A leucine set between prolines is the most distinctive residue of this site on the UPF0235 protein CAHE_0663, from Cardinium. It sits in a loop near the end of the target's chain, and the site also takes in strands and a helix.

The target sequence: MTLSHPSLYFLHIYARPKSHQDKIEGWIGEGEKYILHLRVMAPPEGGKANKAIIALLAQMFGIAKSHITLVRGATARRKIFKIASWSALLAEKLPPLPPSCGKLF

The starting binder, a nanobody: EVQLVESGGGVVQPGGSLRLSCAASGFTDSIGVMYWYRQAAGIERELIASITLRGRANYVDSVKGRFTISRDNSENTMYLQMNSLRAEDTGLYYCATPFFDREWLRSVWGQGTLVTVSS

Computed backbone of the complex, before any changes:
Amino acid sequence: MTLSHPSLYFLHIYARPKSHQDKIEGWIGEGEKYILHLRVMAPPEGGKANKAIIALLAQMFGIAKSHITLVRGATARRKIFKIASWSALLAEKLPPLPPSCGKLF
Amino acid sequence: EVQLVESGGGVVQPGGSLRLSCAASGFTDSIGVMYWYRQAAGIERELIASITLRGRANYVDSVKGRFTISRDNSENTMYLQMNSLRAEDTGLYYCATPFFDREWLRSVWGQGTLVTVSS
Repeated sequence: MTLSHPSLYFLHIYARPKSHQDKIEGWIGEGEKYILHLRVMAPPEGGKANKAIIALLAQMFGIAKSHITLVRGATARRKIFKIASWSALLAEKLPPLPPSCGKLF
Repeated sequence: EVQLVESGGGVVQPGGSLRLSCAASGFTDSIGVMYWYRQAAGIERELIASITLRGRANYVDSVKGRFTISRDNSENTMYLQMNSLRAEDTGLYYCATPFFDREWLRSVWGQGTLVTVSS
């Protein structure tokens, strides 16, 4: 089938709430897989950090918040967000792979 | 599925030139940033150049001015033009790209193409 399906990506992040600033910190490797590290000033309580994370990601990607959905980790630092309409151009708005990402895993 | 295949390596004298190719196949979307790495015997693989989807190139200092990275998005092929080659450029040259599958960022690698600079 040559027809495209809606492109979805399940972005794995590690979030630090109650931080000094809202910031995307970069990719940290776990074997052949990478997790996006970020901070938000918002506290974790009441879903405030989750909302701030969605806003931060939406701002970085330049997309509506409705395209970003928390699917796992509502109360954990390790979280998974679903990103609708994923593309190579969207991916390039995230931090580049770290310099060591090319080493054999 | 997704695959990168390098070609164009060979034996060349110091001061010579080679042009490496990296052909990509199996990707259903545009390929983002692409990288060239090299690995000399007994040394860890090192990043030497990168190029974004829109053509922004970056180089490590040891190859600046001698190597030029480029890409042809219509052919899904990246190139490395290597000029003024030195004995220290000898090694296996790999292309790589980050790949966002359904759930994870992964690295996709080619098999490598050997460049030997010898008199």

Residues are numbered sequentially along each chain, not by an antibody scheme. Every structure and every effect on binding here is computed rather than measured. Each variant is built on the running best and compared with it.

## Variant 1: histidine in CDR3

Problem: How does Trp104His alter the way the binder recognises the target?

Solution: Predicted recognition is about the same, so the starting design stays. The tryptophan lies against the target's His12, Lys33 and Ile35, while the smaller histidine keeps only Lys33. The binder's Glu103 also stops resting on target His12, but its Arg106 is no longer near the like charge of target Lys33, which may offset the losses.

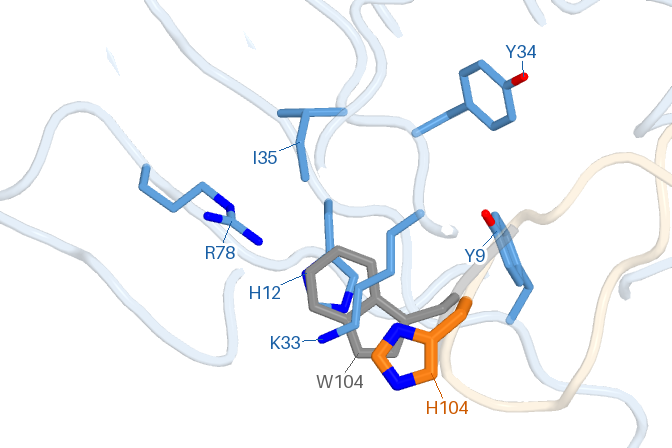
Trp104His, with the old side chain in gray, the new one in orange and target residues, including His12, Lys33 and Ile35, in blue. Only one of the repeated predictions is pictured each time, with dashes for its possible hydrogen bonds; the description keeps to bonds found in a majority of the models.

## Variant 2: a hydroxyl in CDR1

Problem: How is the thermodynamic favourability of binding affected by Val33Thr?

Solution: It is predicted to go up, and this becomes the running best. Valine only grazes Glu92 on the target's helix, whereas threonine hydrogen-bonds to it through both side chain and backbone. The two residues are similar in shape, so the gain probably comes from offering a hydroxyl to the carboxylate.

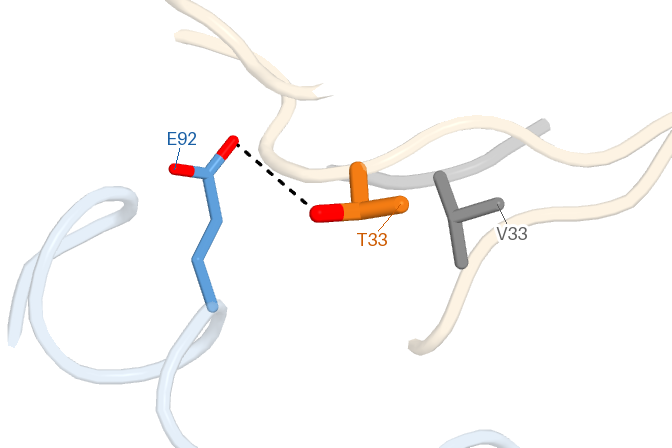
Val33Thr beside the target's Glu92.

## Variant 3: a change in each CDR

Problem: In which direction do Ser30Tyr, Leu53Tyr and Trp104Glu together shift affinity?

Solution: Downward; predicted affinity drops sharply, and the changes are discarded. Beforehand, Ser30 brushes target Ala88, Leu53 meets target Leu89 and Glu92, and Trp104 rests on target His12 and Lys33. The variant cannot be placed reliably on the target, so its contacts offer no explanation.

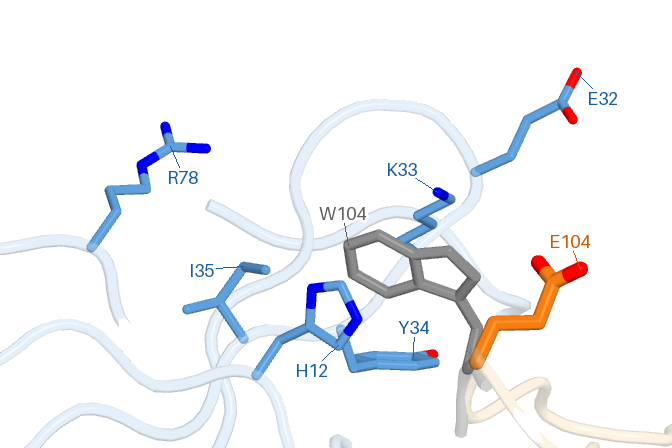
Trp104Glu, with the target's His12, Glu32 and Lys33 among the residues shown.

## Variant 4: histidines in CDR1 and CDR2

Problem: How do Thr33His, Thr52His and Arg54His alter recognition?

Solution: Modelled recognition worsens, so the running best stands. All the original residues face the target's helix: Thr33 bonds to its Glu92, Thr52 lightly touches that glutamate, and Arg54 leans on its Leu89. Removing the Thr33 hydroxyl is a plausible cost, but the new complex is too uncertain to show what any histidine does.

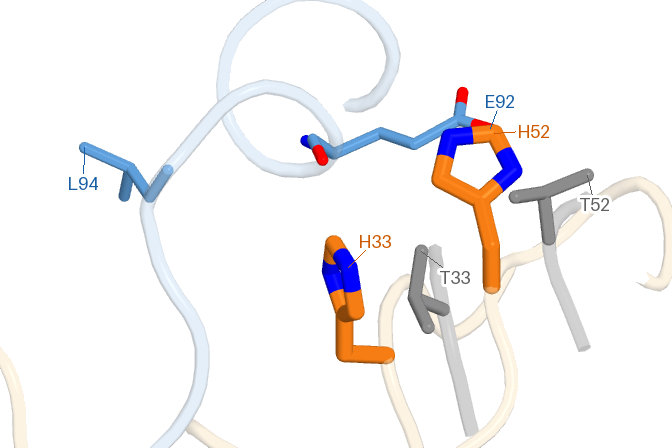
Thr33His and Thr52His near the target's Glu92 and Leu94.

## Variant 5: valine late in CDR3

Problem: What does Ser107Val do to the favourability of binding?

Solution: Computed favourability rises greatly, giving a new running best. Serine hardly reaches the target's Tyr34 and Leu97, while valine nestles against both, as might be expected of a nonpolar side chain between a ring and a leucine.

Elsewhere, the binder's Tyr35 and Tyr37 gain hydrogen bonds to the target backbone at Leu97 and Pro98 respectively, and Tyr37 meets target Cys101. Although binder Leu105 loses its contact with target Leu97, valine seems to help seat the whole proline-rich loop.

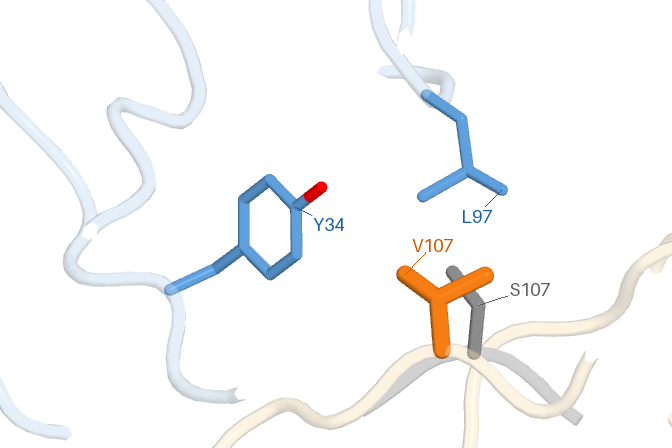
Ser107Val with the target's Tyr34 and Leu97.

## Variant 6: a charge reversal in CDR3

Problem: Which way does Asp101Arg shift affinity?

Solution: Neither way; predicted affinity is about the same, and the change is not kept. Both residues only skim the target's Tyr9, which suggests that charge here matters little in this design.

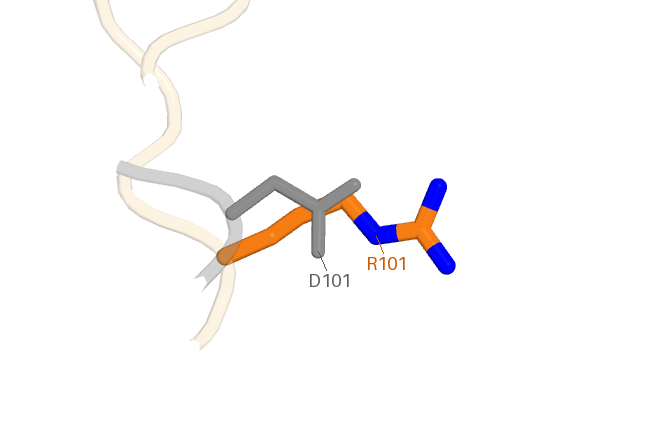
Asp101Arg, with no target residue close enough to be drawn.

## Variant 7: serines and a glycine

Problem: How do Asp29Ser in CDR1, with Glu103Gly and Val107Ser in CDR3, alter recognition?

Solution: Predicted recognition becomes far worse, and the variant is dropped. Position 29 has no lasting target contact either way. Gly103 keeps a backbone hydrogen bond to target His12 but lacks the glutamate's contact with target Phe10. Ser107 scarcely reaches target Tyr34 and Leu97, and the binder's Tyr35 and Tyr37 lose their bonds to the loop. This undoes the gains of variant 5, making position 107 the likeliest cause, though the other changes may contribute.

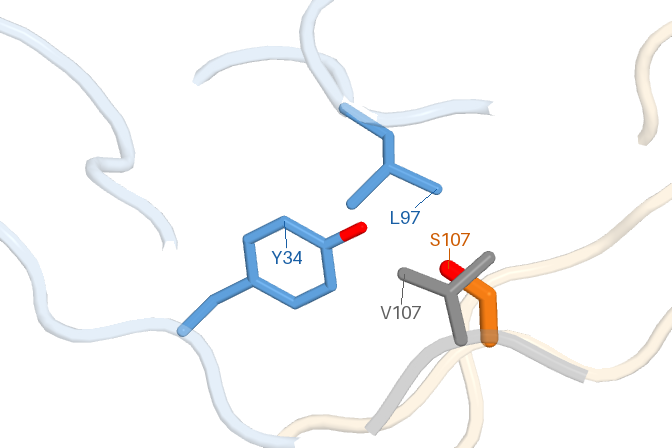
Val107Ser beside the target's Tyr34 and Leu97.

## Variant 8: side-chain lengths in CDR3

Problem: How is the favourability of binding affected by Asp101Glu, Arg106Ser and Val107Ala?

Solution: It is predicted to fall steeply, so none is kept. Position 101 still just grazes target Tyr9, and position 106 makes only glancing contacts before and after. Ala107 loses target Tyr34 and hardly reaches Leu97, while the binder's Phe100 comes away from target Trp27. Alanine is probably too small for valine's space, although it is not tested alone.

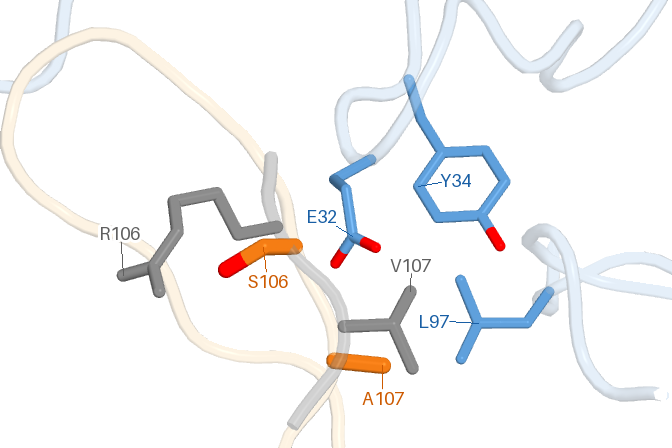
Val107Ala and Arg106Ser with the target's Glu32, Tyr34 and Leu97.

## Variant 9: isoleucine at 100

Problem: In which direction does Phe100Ile, in CDR3, shift affinity?

Solution: Downward; affinity is expected to drop, and phenylalanine stays. Its ring sits among the target's Tyr9, Trp27, Trp86, Ala91 and Leu94, of which isoleucine retains only Tyr9. The binder's Thr52 and Leu53 also lose packing against the helix. Being hydrophobic is apparently not enough in this aromatic pocket.

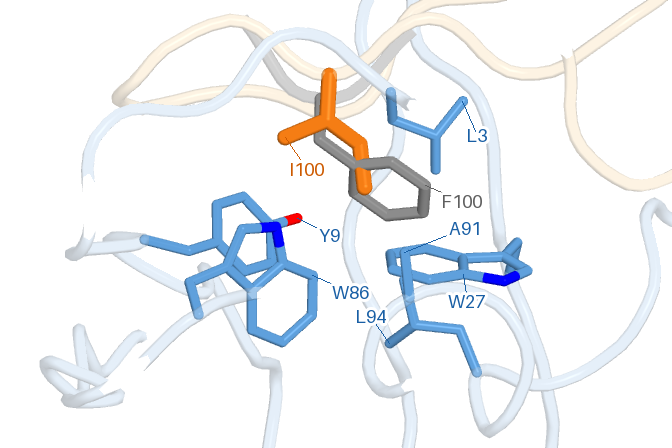
Phe100Ile amid target residues including Tyr9, Trp27 and Trp86.

## Variant 10: leucine at 107

Problem: How does Val107Leu alter recognition?

Solution: Modelled recognition worsens greatly, so valine remains. Leucine keeps contact with target Leu97 but loses Tyr34. The binder's Tyr35 gives up its packing on target Pro96 and its bond to the Leu97 backbone, and binder Tyr37 leaves target Cys101. The longer, differently branched side chain may keep the loop from settling.

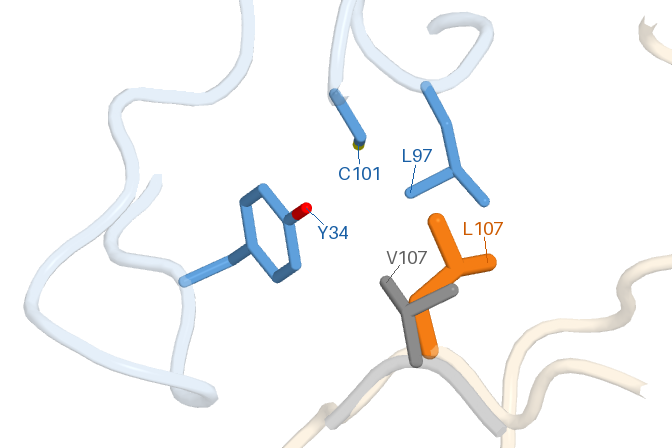
Val107Leu with the target's Tyr34, Leu97 and Cys101.

## Variant 11: an amide at 100

Problem: What happens to the favourability of binding with Phe100Asn?

Solution: Computed favourability goes down, and the change is set aside. Asparagine holds on to only Tyr9 in the target's pocket, and a small polar amide is probably a poor match for those nonpolar walls. Binder Leu105 gains a contact with that tyrosine, but losses elsewhere include the side-chain bond from binder Thr33 to target Glu92.

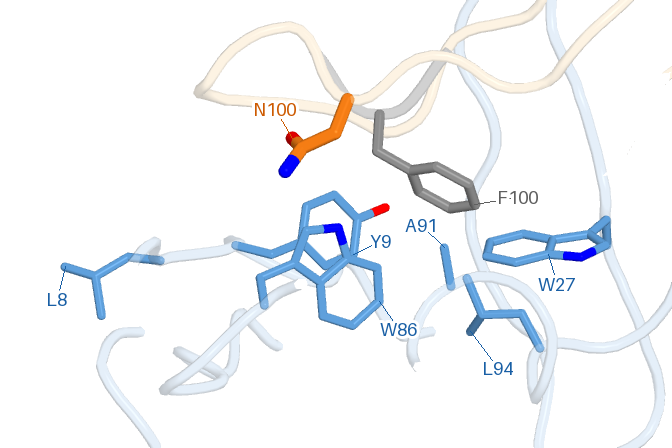
Phe100Asn with target residues including Tyr9, Trp27, Trp86 and Leu94.

## Variant 12: rings and charge in CDR3

Problem: Which way do Phe99Leu, Asp101Arg and Trp104Phe shift affinity?

Solution: Upward; predicted affinity rises, and all three enter the running best. Position 99 has no steady contact before or after. Arg101 now bonds through its backbone to target Tyr9. Phe104 keeps target Lys33 but gives up the tryptophan's contacts with His12 and Tyr34, and binder positions 104 and 105 lose their backbone bonds to target Tyr9.

Meanwhile, the binder's Arg106 gains a salt bridge with target Glu32, which may help outweigh those losses. Asp101Arg made little difference alone and the others are not isolated, so the credit belongs to the combination.

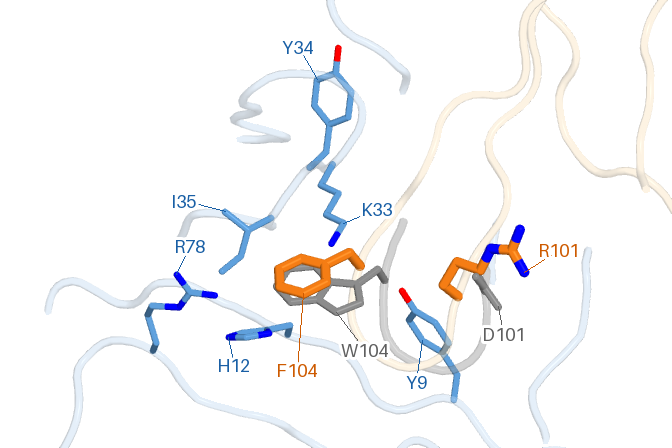
Trp104Phe and Asp101Arg with target residues including Tyr9, His12, Lys33 and Tyr34.

## Variant 13: tyrosine in CDR1

Problem: How does Gly32Tyr alter recognition?

Solution: Predicted recognition worsens, and glycine stays. It only brushes the target's Ala88 and Glu92, while tyrosine presses against target Ala91. However, binder Thr33 loses its hydrogen bonds to Glu92, and binder Leu53 comes off target Leu89. The ring seems to displace its neighbours from the helix.

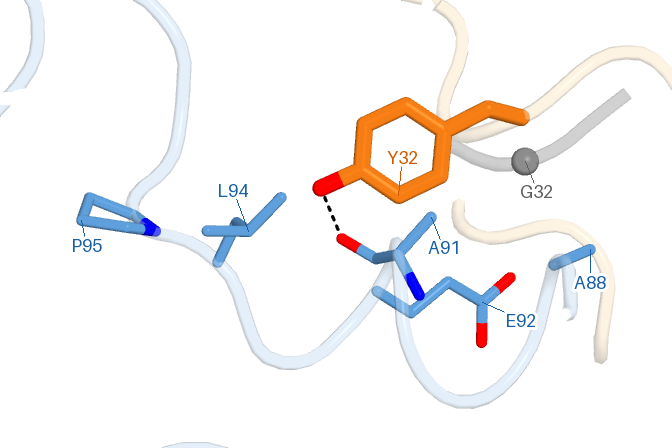
Gly32Tyr near target residues including Ala88, Ala91 and Glu92.

## Variant 14: tyrosine in CDR2

Problem: How is the favourability of binding affected by Thr52Tyr?

Solution: It is essentially unaffected in the prediction, so threonine is retained. Either side chain rests against the target's Glu92. There appears to be room for a ring here, but nothing new for it to grip.

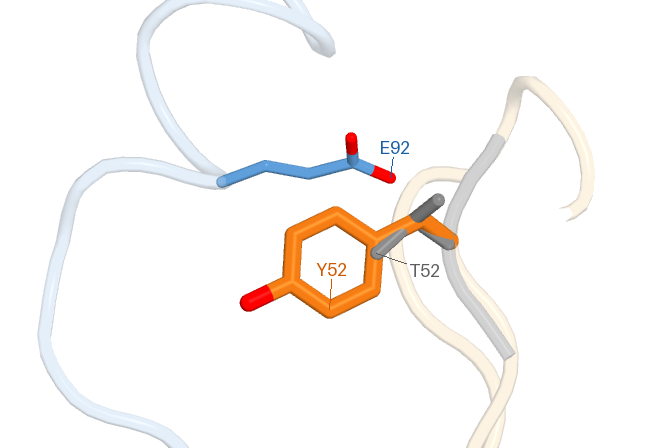
Thr52Tyr beside the target's Glu92.

## Variant 15: positive charges and an isomer

Problem: In which direction do Thr52Lys, Phe100Arg and Leu105Ile shift affinity?

Solution: Downward; computed affinity falls a long way, and the variant is discarded. Lys52 still lies against target Glu92, and Ile105 preserves leucine's contacts with target Trp27 and Tyr34, including the backbone bond. Arg100 keeps the target's Tyr9 and Trp86 but loses Trp27, Ala91 and Leu94. A charge in that nonpolar pocket is the leading suspect, though its effect is not isolated.

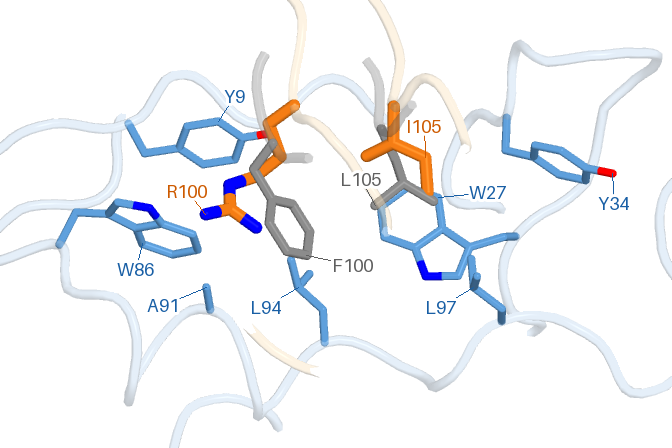
Leu105Ile and Phe100Arg with target residues including Tyr9, Trp27, Tyr34 and Trp86.

## Variant 16: histidine at 100

Problem: How does Phe100His alter recognition?

Solution: Modelled recognition worsens, leaving phenylalanine in place. Histidine reaches the target's Tyr9, Trp86 and Ala91 but misses Trp27 and Leu94. Its ring is probably too small and polar to fill the pocket as well.

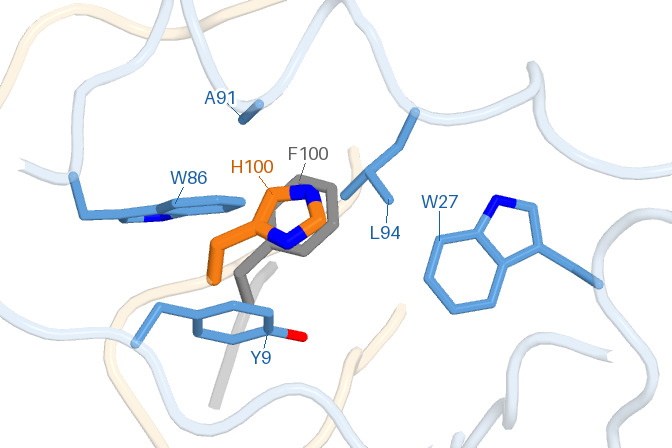
Phe100His among the target's Tyr9, Trp27, Trp86, Ala91 and Leu94.

## Variant 17: tyrosine early in CDR3

Problem: What does Pro98Tyr in the binder do to the favourability of binding?

Solution: Predicted favourability drops sharply, so proline stays. Both residues sit against target Leu97, and binder Glu103 even gains a contact with target His12, so the contacts do not explain the result. Proline's rigidity may help shape CDR3.

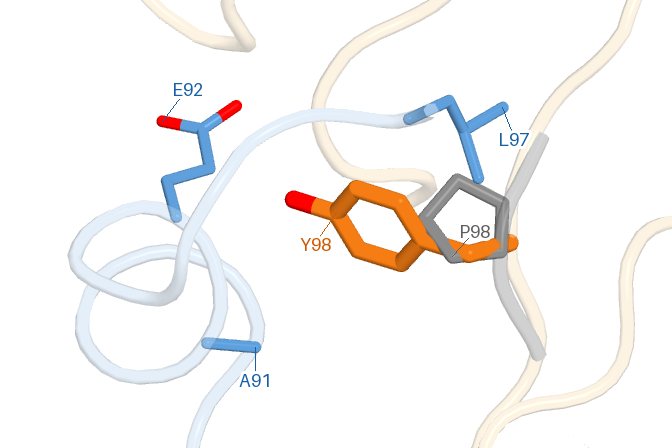
Pro98Tyr with the target's Ala91, Glu92 and Leu97.

## Variant 18: a hydroxyl at 104

Problem: Which way does Phe104Tyr shift affinity?

Solution: Neither way; affinity is expected to stay about the same, and phenylalanine is kept. Both rings lean on target Lys33. Tyr104 adds a backbone bond to target Tyr9, and binder Leu105 regains target Leu97, without a clear benefit.

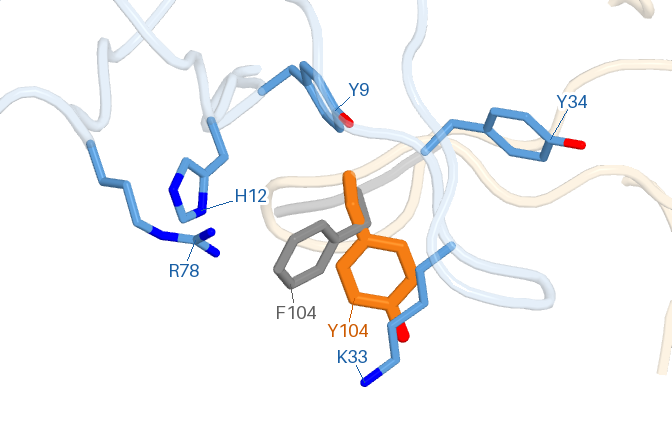
Phe104Tyr with target residues including Tyr9, His12 and Lys33.

## The overall best

Variant 12 is the best design, carrying Val33Thr, Phe99Leu, Asp101Arg, Trp104Phe and Ser107Val. It is predicted to bind far better than the start, and its modelled interface is moderately confident.

Its sequence: EVQLVESGGGVVQPGGSLRLSCAASGFTDSIGTMYWYRQAAGIERELIASITLRGRANYVDSVKGRFTISRDNSENTMYLQMNSLRAEDTGLYYCATPLFRREFLRVVWGQGTLVTVSS

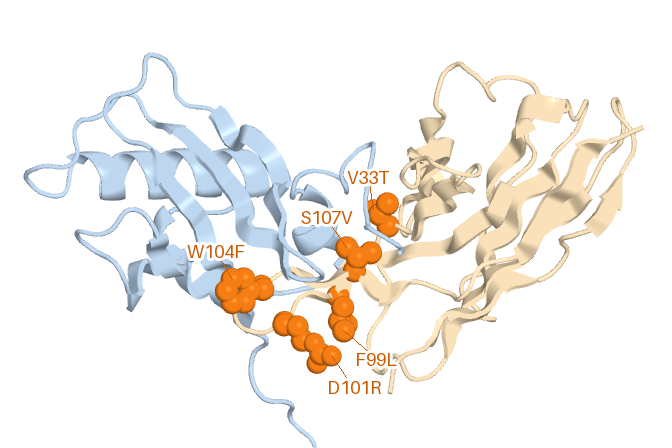
The whole final complex, with the target in pale blue, the binder in pale orange and the side chains that differ from the start as orange spheres.

## What this target wants

The predictions favour closely fitted nonpolar side chains in CDR3. Binder position 100 wants phenylalanine for the pocket lined by the target's Tyr9, Trp27 and Trp86, where isoleucine, asparagine and histidine all fall short. Position 107 wants valine against target Tyr34 and Leu97, with both smaller and larger residues faring much worse. That fit goes along with hydrogen bonds from the binder's Tyr35 and Tyr37 to the proline-rich loop.

At the helix, the predictions favour threonine at binder position 33 as a partner for target Glu92. Positions 52, 101 and 104 look more forgiving, with several different rings tolerated at 104. The changes to avoid are those that underfill the aromatic pocket or put polarity into it, resize Val107, or bring a bulky ring in place of the binder's Gly32 or Pro98.